User: The target is Ail/OmpX, an outer-membrane protein from Enterobacterales. Where does this nanobody meet it?
Target sequence: MKSSIKVATLFMLAGMSGMAAANDTKSTVSLGYAFSNYKGNLSGNSPGANIKYNWEDLNSKWGVIGSVTRTSSDLKINNSDLKGSISHLSVLAGPSYAVSDMVSLYGLVGISHDRIKFPSEIGGADSVNSFAYGAGVRVTPISNWSVDLSYENMRNNRSEKTSEPLKIGTWAIGVGYSF
Starting nanobody: QVQLVESGGGLVQAGGSLRLSCAASGNTGIYSVMGWYRQTPGSQRELVATILIRIGRPAGNTNYVDSVKGRFTISGDNAKNTVYLQMSSLKPEDTAVYYCNLGRVTLRNGPDYDYWGQGTQVTVSS

Predicted structure:
Amino acid sequence: MKSSIKVATLFMLAGMSGMAAANDTKSTVSLGYAFSNYKGNLSGNSPGANIKYNWEDLNSKWGVIGSVTRTSSDLKINNSDLKGSISHLSVLAGPSYAVSDMVSLYGLVGISHDRIKFPSEIGGADSVNSFAYGAGVRVTPISNWSVDLSYENMRNNRSEKTSEPLKIGTWAIGVGYSF
Amino acid sequence: QVQLVESGGGLVQAGGSLRLSCAASGNTGIYSVMGWYRQTPGSQRELVATILIRIGRPAGNTNYVDSVKGRFTISGDNAKNTVYLQMSSLKPEDTAVYYCNLGRVTLRNGPDYDYWGQGTQVTVSS
Repeated sequence: MKSSIKVATLFMLAGMSGMAAANDTKSTVSLGYAFSNYKGNLSGNSPGANIKYNWEDLNSKWGVIGSVTRTSSDLKINNSDLKGSISHLSVLAGPSYAVSDMVSLYGLVGISHDRIKFPSEIGGADSVNSFAYGAGVRVTPISNWSVDLSYENMRNNRSEKTSEPLKIGTWAIGVGYSF
Repeated sequence: QVQLVESGGGLVQAGGSLRLSCAASGNTGIYSVMGWYRQTPGSQRELVATILIRIGRPAGNTNYVDSVKGRFTISGDNAKNTVYLQMSSLKPEDTAVYYCNLGRVTLRNGPDYDYWGQGTQVTVSS
């Protein structure tokens, strides 16, 4: 939890810096669809949403991007009608760099929080915080409008002795507006 | 692939006790519901008891059919991927083939992973 707070603080500071440095900066807000693919110990897919904010210094072409993603789905327990739920929340941030007038690249690191709830008959809830990382691209073909595509990966660092740890890969595709 | 190996069945007098074991091998997932069902000839399989197995954490809640509450206890050993059914105060109506079952927990659109053991006969003489 502490790492998520620090990442969120950095994102807020980057946004505030953009506001304070008015004439040579560009901010981009993106809203997108996210799709998490669970592998190994859990199997299946979860839809969701992604929001990104990118602050860029136009002179240096460097910037800072923050990303928040949430996906969720039902769980099934094979051999019964009972259902649980799973939710995935990630908060990532990192550097961005404009490689051309049209294309920017970025890297992301941060924390994911995954929560699993089971029906009362089976009982229990479980949650885990994990390191997450990713990368993406933003393409601006028209003035202030962009298309954003990213992939993030999460690995569970639990000391589980299974052959396949929990792995989540999440795609996000969205549209951004720059100001 | 998961394999289930059952043991501990047999013949016992009414009022006696037996302990069934079910060892799971293979990829059981991080969460699974394991349990015991029983079946007599000409009847459907009946749920007896279930337990939530969480790899690396204590087992979750247990659930029992009303006819065995207070007499049967299900427990799990997460280090050995094994569940046990302690049967006490056995009655002739408990006579059945007891099957171990494992259902992996997956997302709604994930594959179905439902595994069964071969069964072990429990006979309670009157």

Model: At a cluster of strands and loops around target residues N41–N45, D74–N79, I116–D126 and R158. Numbering is sequential along each chain, with no antibody scheme. All structures and outcomes here are predictions rather than measurements, and real binding may differ.

User: What about swapping I55E in CDR2 and T106W in CDR3? Their backbones hydrogen-bond to target R158 and K76, respectively.

Model: Computed binding goes down. No reliable pose emerges, so the contacts cannot explain why. The starting design remains the current lead.

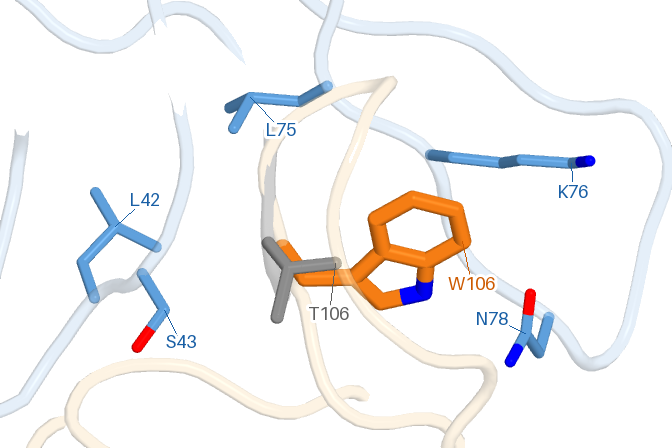
T106W near target K76 and N78, with the old side chain gray, the new one orange and target residues blue. Throughout, dashed lines are the polar contacts of just the one model drawn; the description keeps to bonds found in a majority of the models.

User: And G29E in CDR1 with L107M in CDR3? G29 grazes target N41, while L107 nestles among target Y38, S43–N45, L75 and I86.

Model: This variant ranks worse. Glutamate adds no contact, and methionine loses target L75 and the backbone bond to S43, which may contribute.

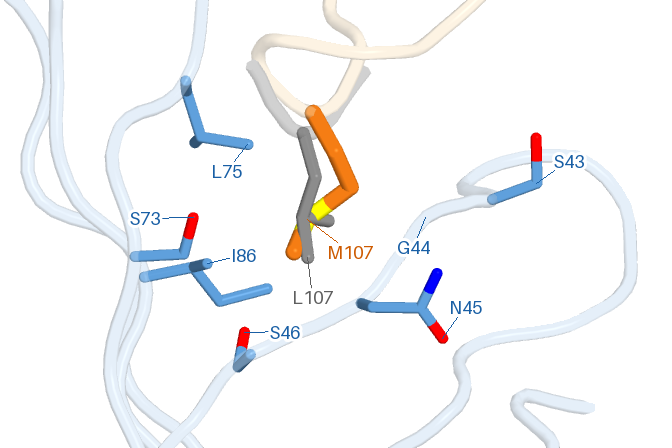
L107M among target S43, N45, L75 and I86.

User: R57 in CDR2 forms a salt bridge with target D126, and N109 in CDR3 bonds to target N45's backbone. What do R57K and N109D do?

Model: They are predicted to be tolerated, with no gain, so neither is kept. Lysine preserves the charge and the bridge, while aspartate retains the backbone contact and adds another bond to N45.

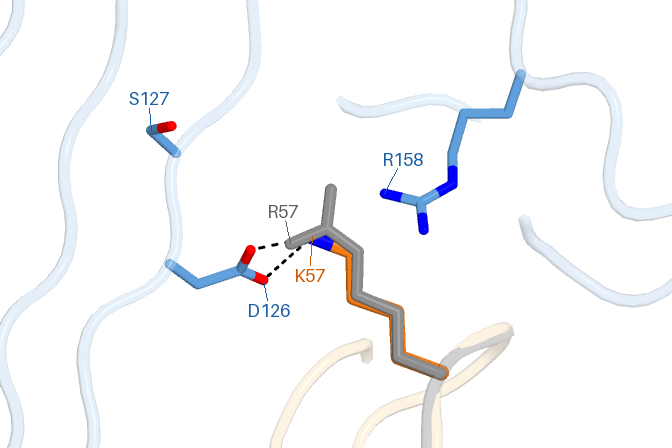
R57K beside target D126 and R158.

User: How about T106V and L107R, where the old residues pair backbones with target K76 and S43?

Model: Computed binding stays about level, and the current lead stands. Valine keeps the K76 pairing. Arginine gives up some hydrophobic packing but hydrogen-bonds to target L42, N45, S46 and S73, plausibly an even trade.

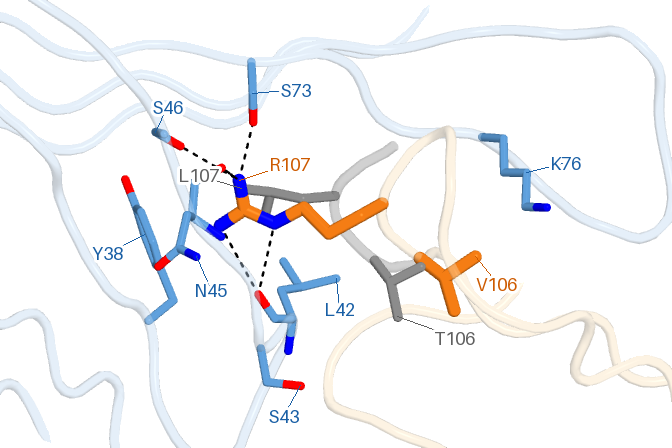
L107R and T106V near target Y38, S46, S73 and K76.

User: In CDR3, R104 bonds to target G40, N41 and N78, and Y113 brushes target S43 and N78. What of R104W with Y113S?

Model: The variant ranks about the same and is set aside. Tryptophan loses the G40 and N41 bonds but holds N78 through its backbone, while serine makes little contact. Neither original side chain appears essential here.

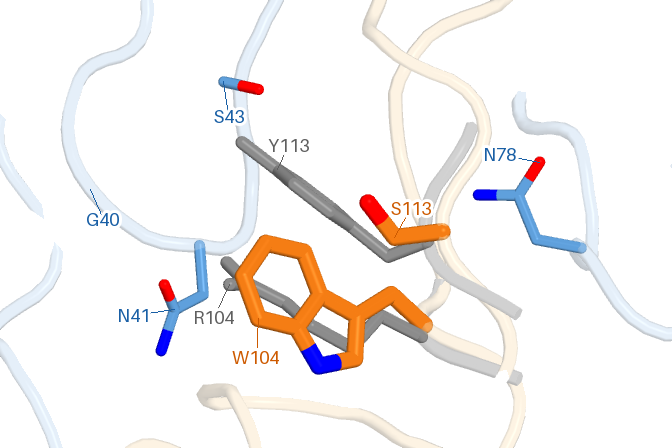
R104W and Y113S near target G40, N41, S43 and N78.

User: What if R57Y comes with P111F in CDR3? R57 bridges to target D126, and P111 rests against target S43.

Model: That is predicted to be severely damaging, and no dependable pose remains. Tyrosine cannot form a salt bridge, and losing proline may loosen the loop, but both explanations are guesses.

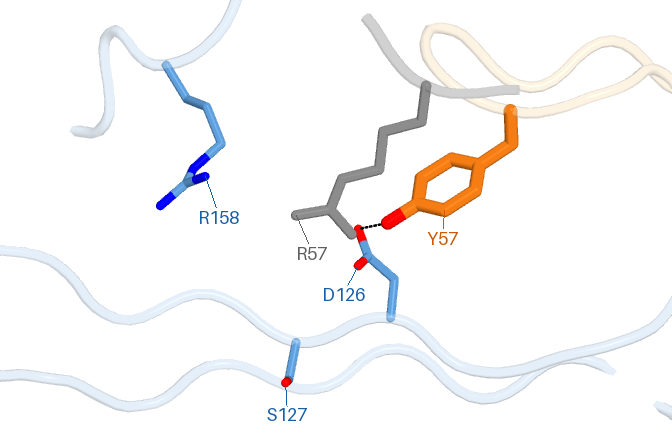
R57Y beside target D126 and R158.

User: Consider Y31L and V33L in CDR1. Y31 lies against target I116 and F118 and bonds to D126; V33 touches target I77.

Model: This pair comes out ahead in the prediction and becomes the current lead. Both leucines contact target I77, and L31 still reaches F118. A closer fit to this hydrophobic patch may outweigh the lost D126 bond.

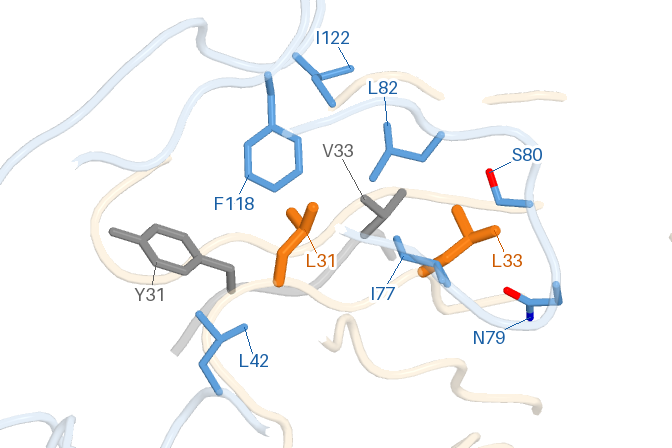
Y31L and V33L near target I77, F118 and I122.

User: I30 in CDR1 now pairs backbones with target N41 and packs against it, L42 and I116. R104 bonds to target S43. What happens with I30R and R104I?

Model: Computed binding goes down. R30 only skims the target, and I104 merely grazes target K76. Losing the packing and both hydrogen bonds probably contributes.

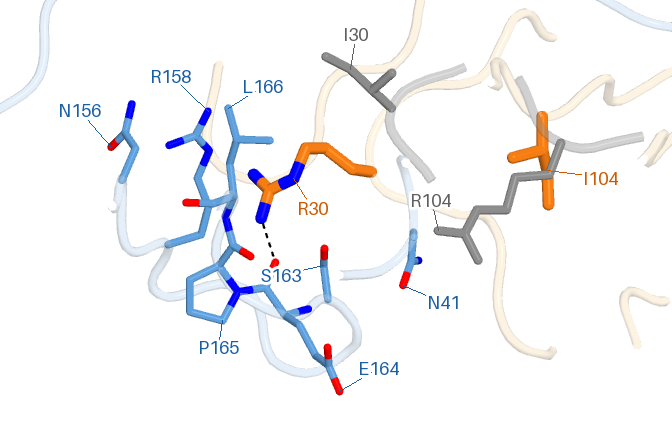
I30R and R104I, with target N41, R158 and E164.

User: And G29I with D112L in CDR3? G29 hardly meets target N41, while D112 bridges to target K76 and touches N78.

Model: They are predicted to impair binding. I29 finds no stable partner, and L112 keeps only the N78 contact. Leucine may suit these polar surroundings poorly.

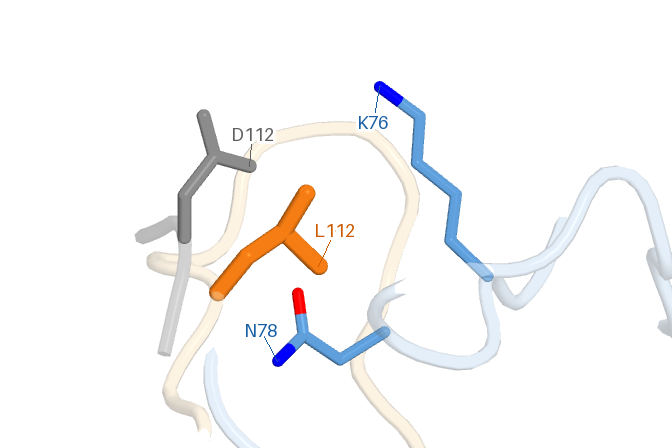
D112L beside target K76 and N78.

User: I55 touches target E160. In CDR3, R108 bridges to target D74, and G110's backbone bonds to target K76. How do I55F, R108Y and G110A fare?

Model: Together they rank worse. F55 lies against target S159, T162 and S163, and A110 adds contact with target S43. Y108 keeps its backbone bonds but loses the salt bridge, one possible cost.

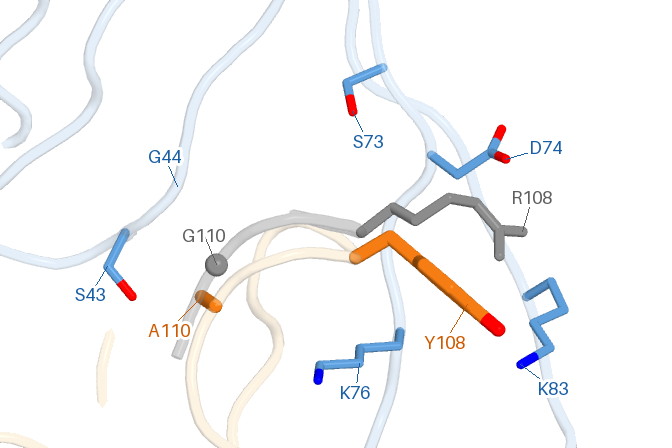
R108Y and G110A near target S43, D74 and K76.

User: What about L31Y, L107G and D112G? L31 contacts target I77 and F118, L107 packs broadly around target S43 and L75, and D112 bridges to target K76.

Model: Computed binding goes up, making this the current lead. The pose shifts, and Y31 regains target I116 and D126. G107 keeps only the backbone bond to S43, G112 scarcely touches the target, and the nanobody's L33 gains contacts with target N79 and I122. The glycines may let CDR3 settle differently, though no swap is isolated.

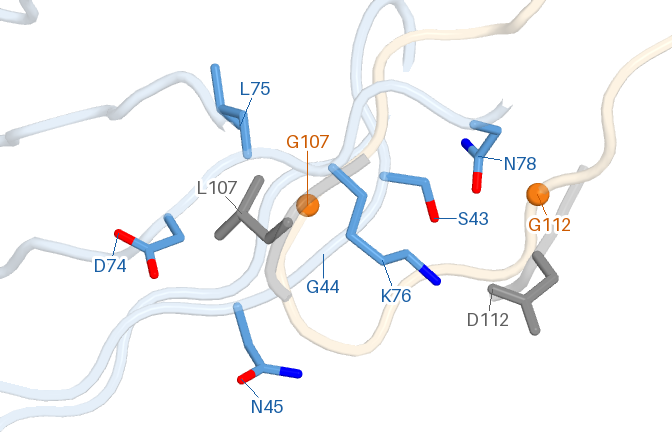
L107G and D112G near target S43, L75, K76 and N78.

User: L52 in CDR2 sits against target F118 and I122, and N101 in CDR3 bonds to target N79. What do L52N and N101Y do?

Model: The variant comes out behind in the prediction. N52 loses F118, Y101 touches N79 without bonding, and the nanobody's Y31 loses its bond to target D126. A polar amide likely fits the hydrophobic patch less well than leucine.

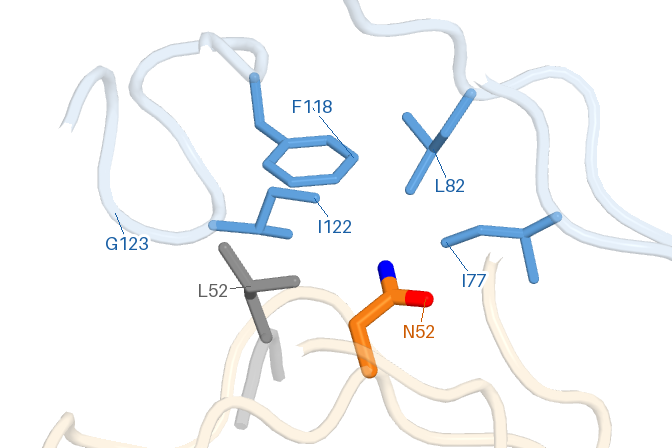
L52N near target F118 and I122.

User: And R54N in CDR2 with G103D in CDR3? R54 now bridges to target D126, while G103 lightly touches target N78 and N79.

Model: Computed binding goes down sharply. The bridge disappears, D103 presses against target I77 and N78, and the nanobody's L33 and N101 lose their bonds to N79. Both the missing positive charge and a carboxylate beside hydrophobic I77 could be responsible.

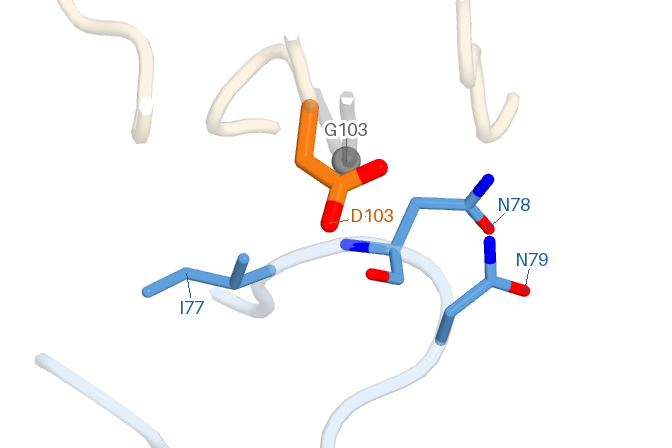
G103D beside target I77, N78 and N79.

User: T106 pairs backbones with target K76 and bonds to N78, which G112 only brushes. What of T106S and G112V?

Model: They rank worse. Serine keeps the pairing but loses the N78 bond, while valine packs against N78. Threonine's branched shape may help hold the backbone extended, or valine may crowd the loop.

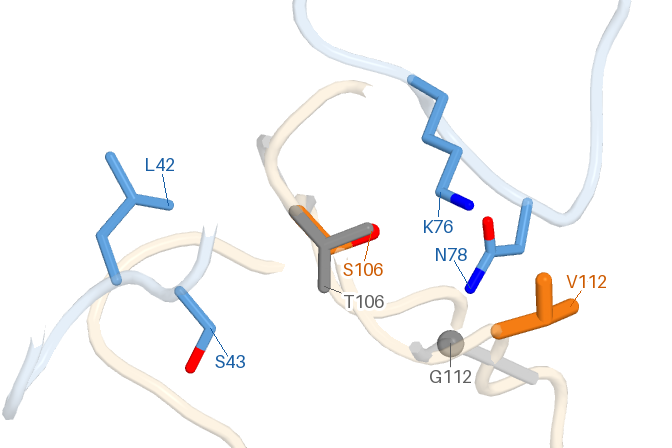
T106S and G112V near target K76 and N78.

User: How about I30E, R54Y and G112T? I30 rests on target N41, R54 bridges to target D126, and G112 grazes target N78.

Model: The trio is predicted to impair binding. E30 forms a salt bridge with target R158 but sits near negatively charged D126. Y54 loses its bridge, and T112 packs against N78. The new ion pair apparently cannot offset the other changes.

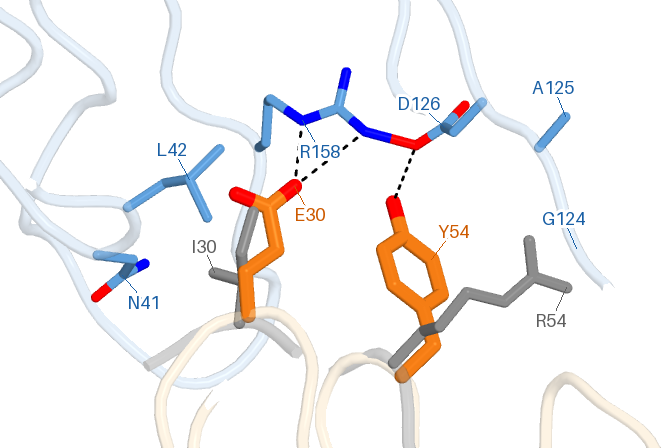
I30E and R54Y near target N41, D126 and R158.

User: What happens with T106H and R108Q? T106 bonds to target K76 and N78; R108 bonds to target N45 and D74 and touches S73.

Model: This variant ranks far worse. H106 keeps the K76 pairing and Q108 pairs backbones with N45 and D74, but target N78 loses its bonds to nanobody residues 104 and 106. Histidine's ring may disturb that stretch, though glutamine could share the blame.

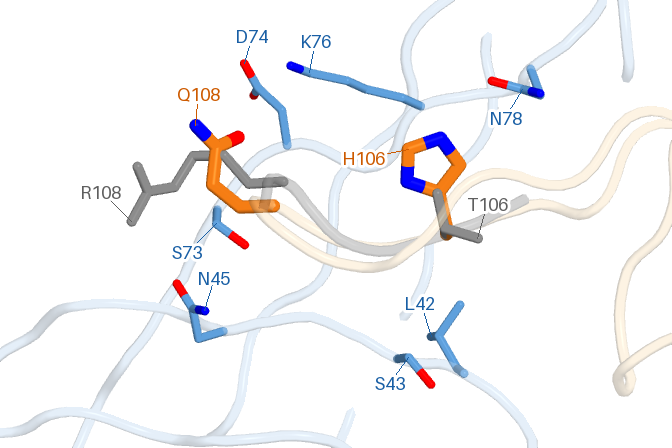
R108Q and T106H near target N45, D74, K76 and N78.

User: And G110A with Y113A? G110's backbone bonds to target K76, and Y113 has only slight contact with target N78.

Model: The pair is predicted to be advantageous and becomes the current lead. A110 keeps the bond and sets its methyl against target S43, while A113 stays peripheral. That added packing may help, but G110A also appears in a variant that ranks worse, so its own effect is uncertain.

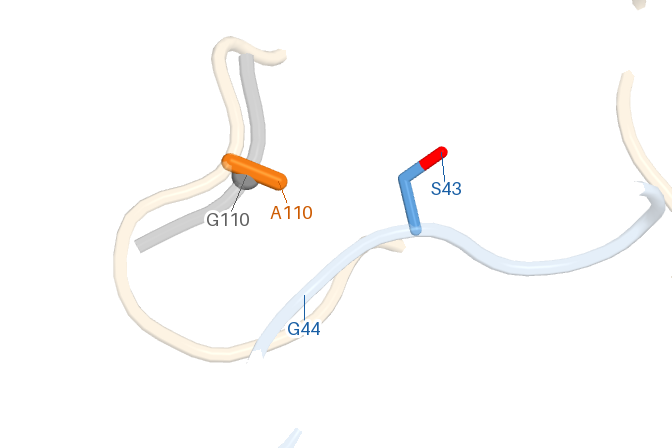
G110A beside target S43 and G44.

User: Which design is best overall?

Model: That one, carrying V33L, L107G, G110A, D112G and Y113A. It ranks far better than the start, and its predicted interface is confident.
Final nanobody: QVQLVESGGGLVQAGGSLRLSCAASGNTGIYSLMGWYRQTPGSQRELVATILIRIGRPAGNTNYVDSVKGRFTISGDNAKNTVYLQMSSLKPEDTAVYYCNLGRVTGRNAPGADYWGQGTQVTVSS

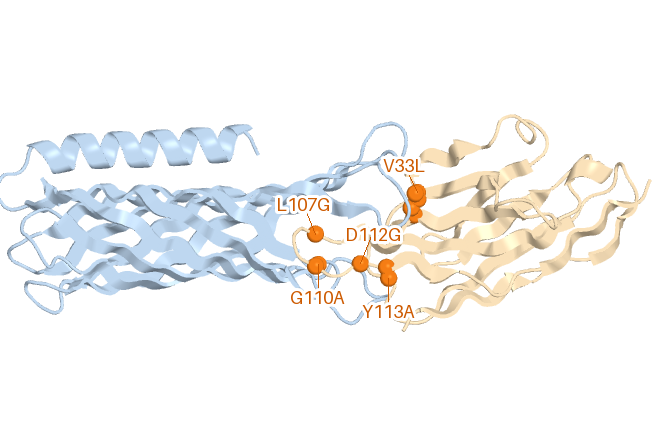
The final complex, with the target pale blue, the nanobody pale orange and side chains that differ from the start as orange spheres.

User: So what does this target want from a binder?

Model: The predictions favor a CDR3 whose backbone bonds to the target: R104 to target N78, T106 and A110 to target K76, G107 to target S43 and R108 to target N45. They also favor hydrophobic side chains at nanobody positions 31, 33, 52 and 105, covering target I77, F118 and I122. Polar partners complete the modelled interface, with the nanobody's R54 and Y31 meeting target D126 and its N101 meeting target N79.

Because the swaps come in groups, individual preferences are tentative. The predictions lean toward isoleucine at nanobody position 30, a positive charge at 54 and 57, threonine or valine at 106, arginine at 108, and small residues at 103, 107, 110, 112 and 113. They argue against charges at 30, a polar residue at 52, rings at 106, and leucine, valine or threonine at 112.